The binder covers a patch of beta strands and adjoining loops on an ACT domain-containing protein, where exposed phenylalanines and other hydrophobic side chains lie beside arginines and acidic residues.

Target: MKLKQISVFLENRKGRLKNAIHALSEAGINIRALSIADTSEFGILRMIVSDPELARRALEERNFVVRVNDVIAVEVPDEPGGLDGILGVLTDHDINVEYIYAFVEKKGEKAVVVIRTEDVDEGIRALEDAGIPVLSSDDILIL

Starting binder: GKKFYKVYAFDNPEDEKRQLIAAVEHEGDPDEVLAIFDEGDKFEAEYISKEEFEELKKKKNLIVIEQ

Co-folded model of the target and the binder:
Amino acid sequence: MKLKQISVFLENRKGRLKNAIHALSEAGINIRALSIADTSEFGILRMIVSDPELARRALEERNFVVRVNDVIAVEVPDEPGGLDGILGVLTDHDINVEYIYAFVEKKGEKAVVVIRTEDVDEGIRALEDAGIPVLSSDDILIL
Amino acid sequence: GKKFYKVYAFDNPEDEKRQLIAAVEHEGDPDEVLAIFDEGDKFEAEYISKEEFEELKKKKNLIVIEQ
């Protein structure tokens, strides 16, 4: 099953990030990975969480705008060139990477990164054809 | 003059659904409005009337941008 990301739009900025994180804490939701990007008008908080549907509901109850997106998670060798090799596979298949961020914790000796491609199914196929396993939602639960 | 838009976000072809995320008051054309949202997701802007914009401002879970 494809990995789900929660995207939260943060308007008004001051205090909104903290409020979103607090809502997740109150709901008992663990955050495995996160990243934030800002525009001139709002921020976008992207997260991998233990329970995406509960997270979505908890945030929407607090009047946040929430999206659930498909994303790719892969193990990256903890050595020079590890990530470069993975991105090279995607580049060789003309697959655009829109953004990337890392998990807080490693899986054993390997880092785990989240990759968003323009076409997620094509990204998954390219990585798997190159022998790079894509982590499922079940794989993420045991980290 | 000012124009009024609703903005949808969508993820990938498999979802085929688009989600209304914002109501926008802006002087620019649709491309200028979309530039506000150009952050990794896909967005579409549709012109709406001022009357529809005022109704959308009453909704929860919606970004409202006024120029």

All structures and binding effects here are computed, and only experiments could confirm them. Every mutation is in the binder, and each mutant is built on and compared with the template, the best design so far.

## Position 21

Does isoleucine 21 to glutamine raise binding?

Prediction: It doesn't; it lowers it sharply. Ile21, on the binder's second strand, rests against the target's Phe9 and Val65. With glutamine, no reliable complex emerges, probably because a polar amide makes a poor cover for this hydrophobic patch.

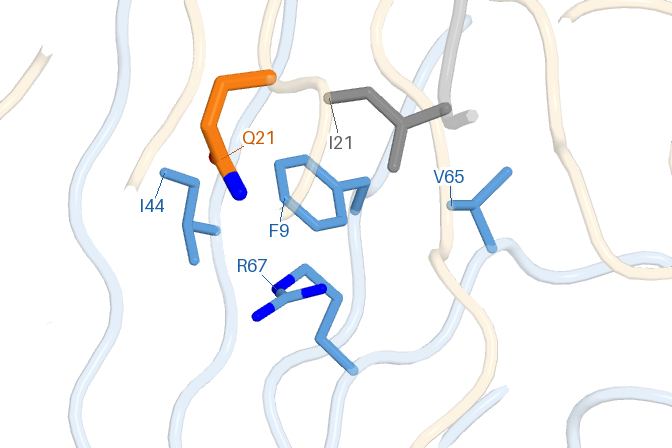
Isoleucine 21 (old side chain, gray) to glutamine (new, orange), overlaid on the template's pose, with target Phe9, Ile44, Val65 and Arg67 in blue. Each close-up shows one of several predicted models, with close polar atoms joined by dashes; only those that persist from model to model count as bonds in the text.

## Position 11

Is aspartate 11 to serine expected to keep, gain or lose binding?

Prediction: It is likely to lose binding. From its loop, Asp11 forms a salt bridge with target Arg116 and hydrogen bonds to target Asn69 and the Asp70 backbone. Serine is shorter and uncharged, which may explain why the mutant cannot be placed with confidence.

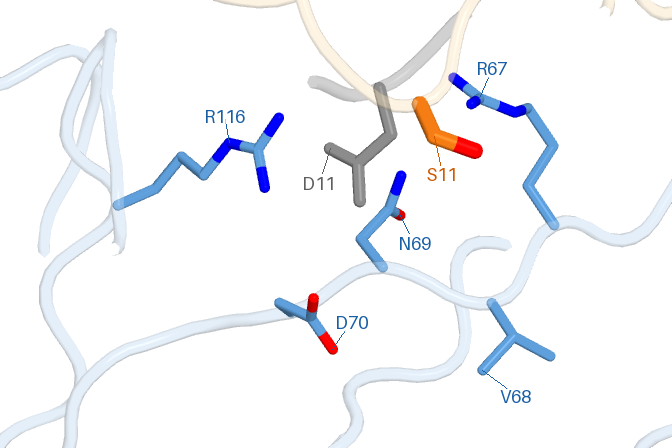
Aspartate 11 to serine, near target Asn69, Asp70 and Arg116.

## Position 9

Should we expect alanine 9 to proline to leave binding intact, or change it?

Prediction: Change it, much for the worse. Ala9, in the first strand, touches target Arg67 and hydrogen bonds to it through the backbone. The mutant has no convincing bound arrangement, perhaps because proline lacks a backbone NH and tends to distort strands.

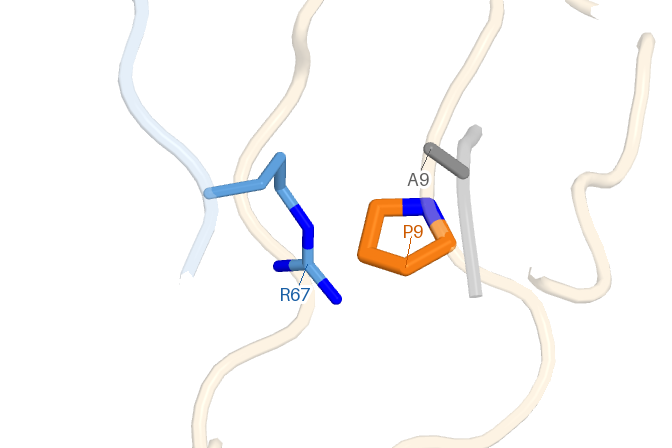
Alanine 9 to proline, beside target Arg67.

## Position 19

Does glutamine 19 to tyrosine raise binding?

Prediction: It does. Gln19, in the second strand, hydrogen bonds to target Arg67 and the Val66 backbone. Tyrosine gives up the Val66 bond but both bonds to and lies against Arg67, a pairing that often suits aromatic rings. Elsewhere, binder Ala9 lets go of that arginine while binder Asn12 gains contacts with target Asp70 and Arg116, so the benefit may not be wholly local. This mutant becomes the template.

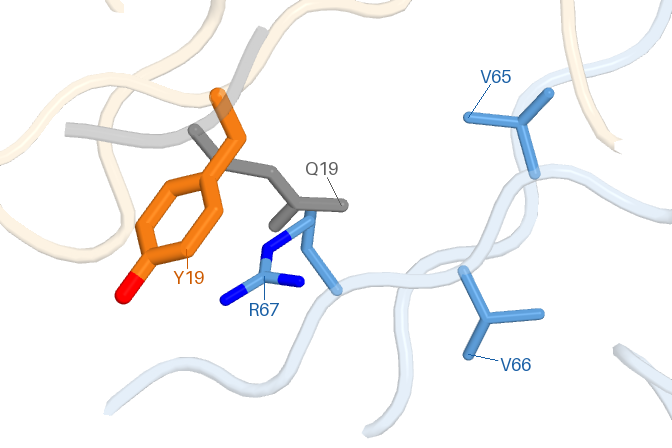
Glutamine 19 to tyrosine, with target Val65, Val66 and Arg67.

## Positions 11, 12 and 43

Do aspartate 11 to glutamate, asparagine 12 to tyrosine and phenylalanine 43 to valine together keep, gain or lose binding?

Prediction: They are likely to lose a great deal. In the template, Asp11 pairs with target Arg67, Asn12 hydrogen bonds to target Asp70 and Arg116, and Phe43 meets target Phe9. The mutant yields no dependable complex, and the blame cannot be assigned to any one mutation.

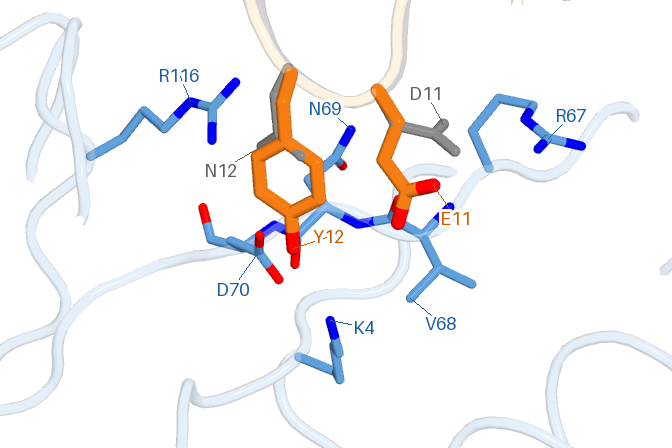
Aspartate 11 to glutamate and asparagine 12 to tyrosine, overlaid on the template's pose near target Arg67, Asp70 and Arg116.

## Position 38

Will aspartate 38 to proline leave binding intact, or change it?

Prediction: Change it, much for the better. The binder's Asp38 sits in a loop with no lasting hold on the target. Proline nestles against the target's Ala37, Asp38, Thr39, Phe42 and Ile44. Its compact ring probably fits this surface well and may also stiffen the loop. Pro38 joins Tyr19 in the template.

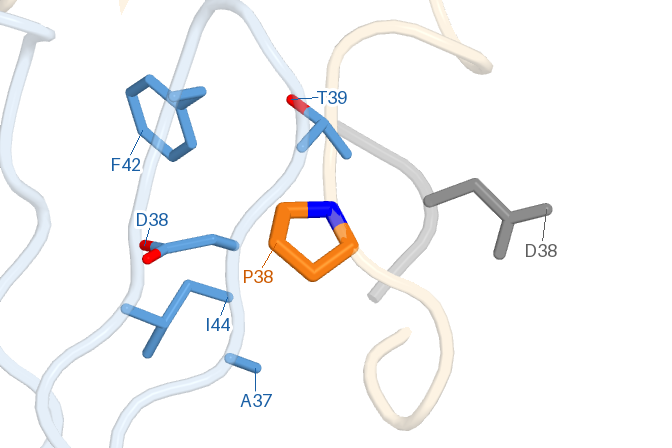
Aspartate 38 to proline, with target Ala37, Asp38, Thr39, Phe42 and Ile44.

## Position 10

Does phenylalanine 10 to leucine strengthen binding?

Prediction: It doesn't; it weakens it greatly. Phe10, in the first strand, only grazes target Asn69, and leucine makes no persistent contact, so direct contacts don't explain the loss. Neighboring Asp11 loses its salt bridge to target Arg67, suggesting that the ring may help position that binder loop.

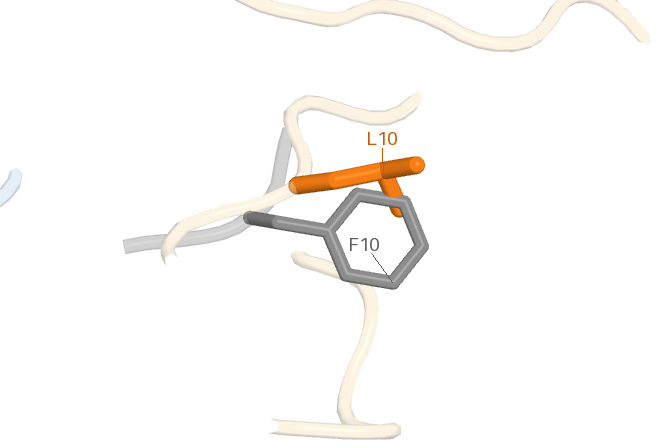
Phenylalanine 10 to leucine, with no target residue near enough to draw.

## Position 41

Is aspartate 41 to phenylalanine likely to keep, gain or lose binding?

Prediction: It is likely to lose binding by a wide margin. Asp41, in a loop, forms salt bridges with target Arg46 and Arg116. Phenylalanine instead touches the target's Ser7, Phe9, Ile44, Arg67 and Asn69. The extra packing apparently cannot make up for the lost charge pairing.

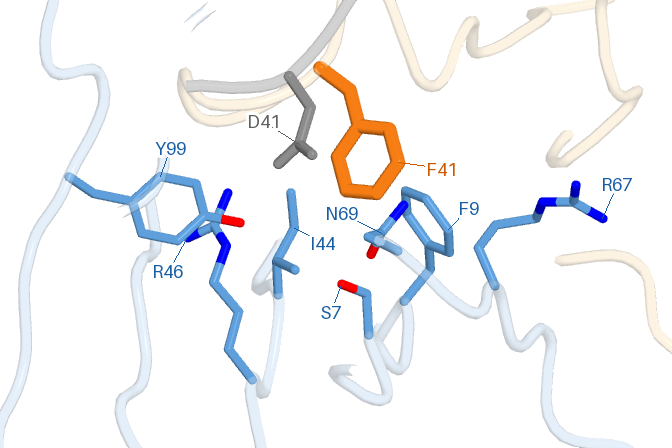
Aspartate 41 to phenylalanine, among target Phe9, Ile44, Arg46 and Arg67.

## Positions 36, 63 and 65

Should isoleucine 36 to methionine, isoleucine 63 to leucine and isoleucine 65 to asparagine leave binding intact, or change it?

Prediction: Change it, for the better. In the helix, Met36 keeps the contacts with target Thr39 and Glu41 and adds Phe42. In the fourth strand, Leu63 adds target Leu10 to the existing packing on Phe9, Glu11, Phe42 and Val65, while Asn65 stays against target Phe42. A snugger fit is plausible, though no single mutation can claim the credit. All three enter the template.

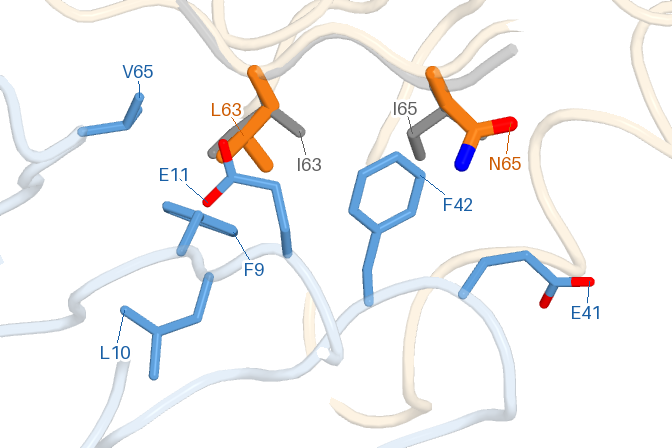
Isoleucine 63 to leucine and isoleucine 65 to asparagine, with target Phe9, Leu10, Phe42 and Val65.

## Positions 11, 43 and 65

Do aspartate 11 to glutamate, phenylalanine 43 to tyrosine and asparagine 65 to leucine raise binding?

Prediction: They don't; they lower it. Glu11 still touches target Arg67 but no longer forms the salt bridge. Tyr43 and Leu65 keep their predecessors' partners, while binder Pro38 slips off target Asp38 and Thr39. The longer acid may fit less well, but its effect is not isolated.

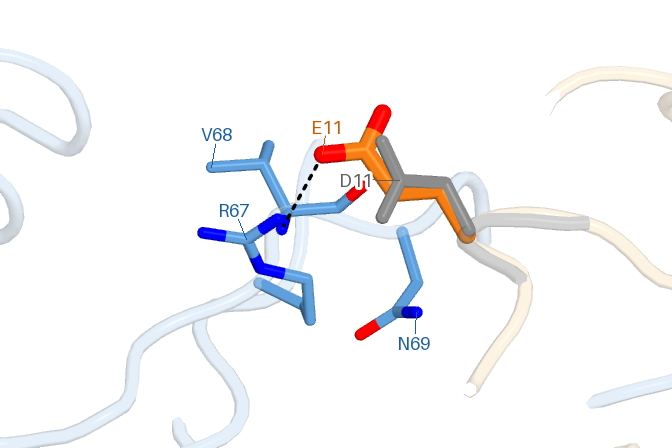
Aspartate 11 to glutamate, with target Arg67, Val68 and Asn69.

## Position 43

On its own, does phenylalanine 43 to tyrosine keep, gain or lose binding?

Prediction: It is likely to keep it. Either ring reaches target Phe9 from the third strand, and the hydroxyl finds no new target partner. The previous loss therefore probably involves the other mutations. The template retains Phe43.

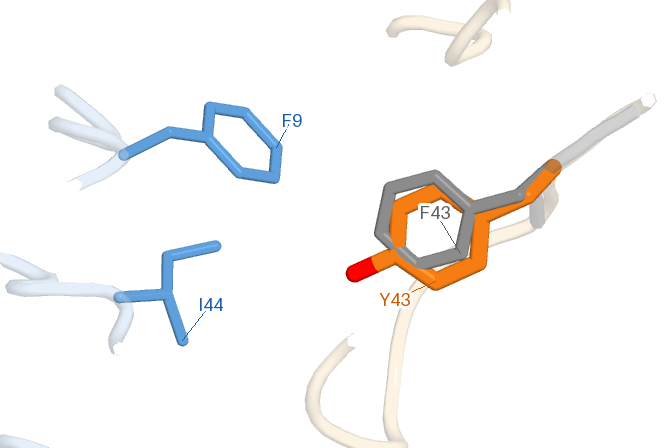
Phenylalanine 43 to tyrosine, beside target Phe9 and Ile44.

## Position 19 again

Should reverting tyrosine 19 to glutamine leave binding intact, or change it?

Prediction: Leave it about intact. Like tyrosine, glutamine lies against target Arg67, and it recovers its hydrogen bonds to that residue and the Val66 backbone. Binder Ala9 also regains its hold on the arginine. Tyrosine's earlier advantage seems to depend on the surrounding design, but Tyr19 stays in the template.

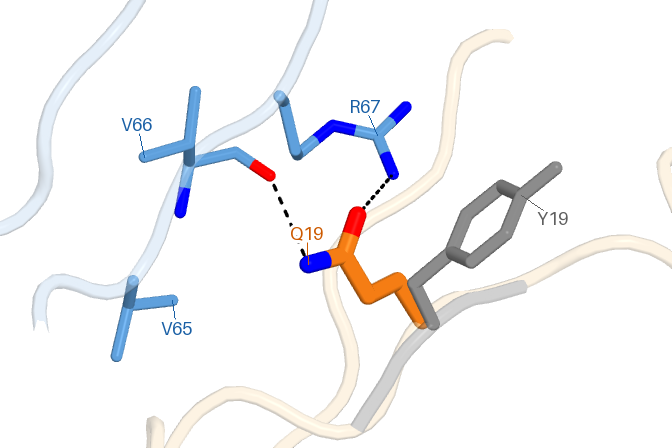
Tyrosine 19 to glutamine, with target Val65, Val66 and Arg67.

## Position 61

Does asparagine 61 to serine raise binding?

Prediction: It doesn't; binding is roughly flat. Asn61, in a loop, hydrogen bonds with target Glu60, Asn63 and Phe64, whereas serine simply leans on Asn63. Those bonds may be worth little in competition with water, or new packing by binder Val24 and Lys60 may compensate. Asn61 remains.

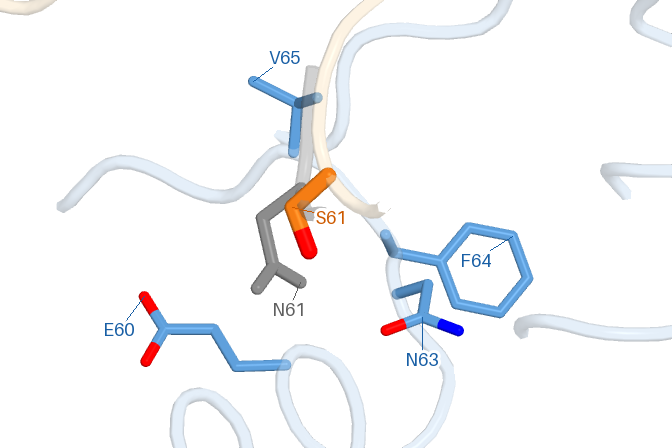
Asparagine 61 to serine, near target Glu60, Asn63 and Phe64.

## Positions 11, 14 and 63

Are aspartate 11 to threonine, glutamate 14 to tyrosine and leucine 63 to alanine expected to keep, gain or lose binding?

Prediction: They are likely to lose heavily. Thr11 cannot form the salt bridge to target Arg67, and of leucine's broad footprint Ala63 retains only target Phe42. Tyr14, in a loop, trades a glancing touch on target Glu118 for packing on Asp119. The lost charge, the lost bulk or both could be responsible.

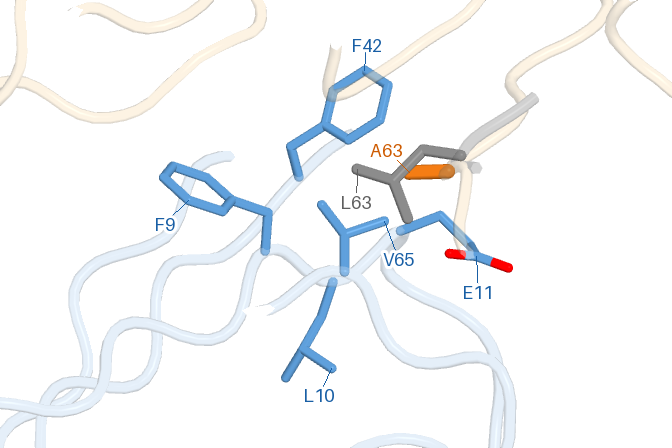
Leucine 63 to alanine, with target Phe9, Leu10, Glu11, Phe42 and Val65.

## Position 38 again

Will proline 38 to glutamate leave binding intact, or change it?

Prediction: Change it, much for the worse. Glutamate gains a salt bridge to target Arg46 but abandons the target's Asp38, Thr39, Phe42 and Gly43, and binder Glu39 loses its backbone bond to that arginine. Both acids seen at this position fare far worse than proline, suggesting that shape matters more here than charge.

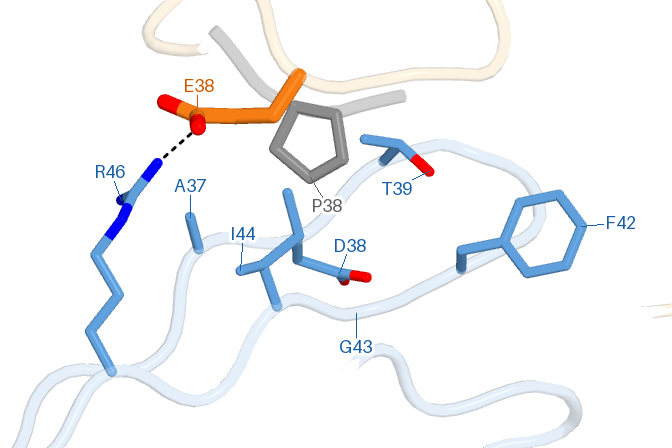
Proline 38 to glutamate, with target Ala37, Thr39, Phe42, Ile44 and Arg46.

## Position 37

Does phenylalanine 37 to leucine improve binding?

Prediction: It doesn't; it lowers it. Both side chains reach from the loop to target Phe42, so the contacts offer no clear explanation. An aromatic ring may simply match that phenylalanine better than the smaller leucine does.

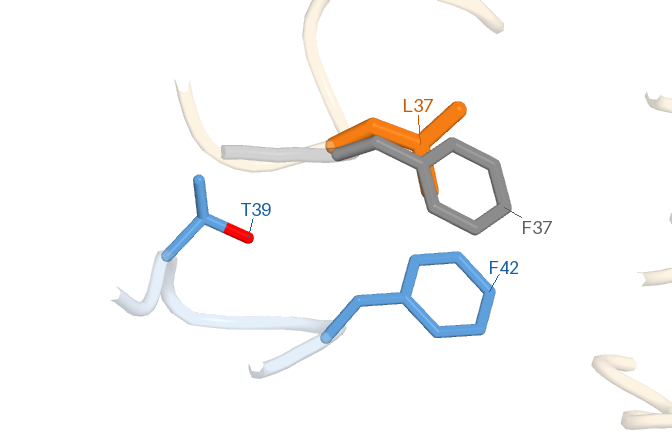
Phenylalanine 37 to leucine, beside target Thr39 and Phe42.

## Positions 37, 41 and 63

Do phenylalanine 37 to alanine, aspartate 41 to glycine and leucine 63 to arginine keep, gain or lose binding?

Prediction: They are likely to lose a great deal. Together they remove the ring that meets target Phe42, delete the salt bridge to target Arg46 and put a charge where leucine covers a largely hydrophobic patch. No trustworthy bound structure results, and any of these changes could contribute.

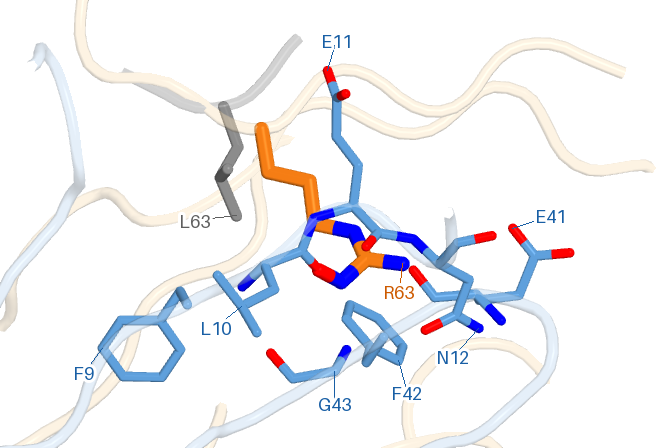
Leucine 63 to arginine, with target Phe9, Leu10, Glu11 and Phe42.

## What the target wants

The best design is the mutant that changes positions 36, 63 and 65. It differs from the start by Tyr19, Met36, Pro38, Leu63 and Asn65, is predicted to bind far better, and has a confidently modelled interface.

Final binder: GKKFYKVYAFDNPEDEKRYLIAAVEHEGDPDEVLAMFPEGDKFEAEYISKEEFEELKKKKNLLVNEQ

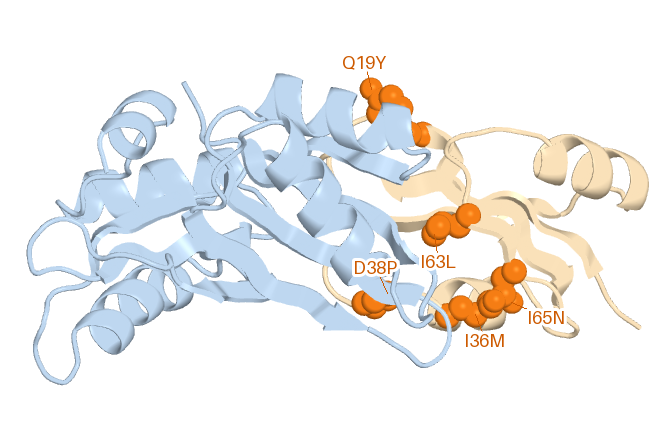
The final complex, with the target pale blue, the binder pale orange and side chains that differ from the start as orange spheres.

The predictions favor hydrophobic cover for the target's Phe9, Phe42 and Val65. The binder supplies it with Ile21, Leu63 and aromatic rings at 37 and 43, where position 43 accepts either phenylalanine or tyrosine. Met36 adds to that cover, although its benefit appears only in combination. Proline at 38, fitted against the target's surface around Thr39 and Ile44, gives the clearest gain.

Around the target's arginines, the predictions favor aspartates at binder positions 11 and 41, facing target Arg67 and Arg46, with binder Asn12 hydrogen bonding nearby. Position 19 takes tyrosine or glutamine in the final setting, and position 61 takes asparagine or serine.

They argue against a polar residue at 21, proline in the strand at 9, and shrinking the binder's Phe10 or Phe37 to leucine. They also discourage trading the charge at 41 for more packing, or the packing at 38 for a salt bridge.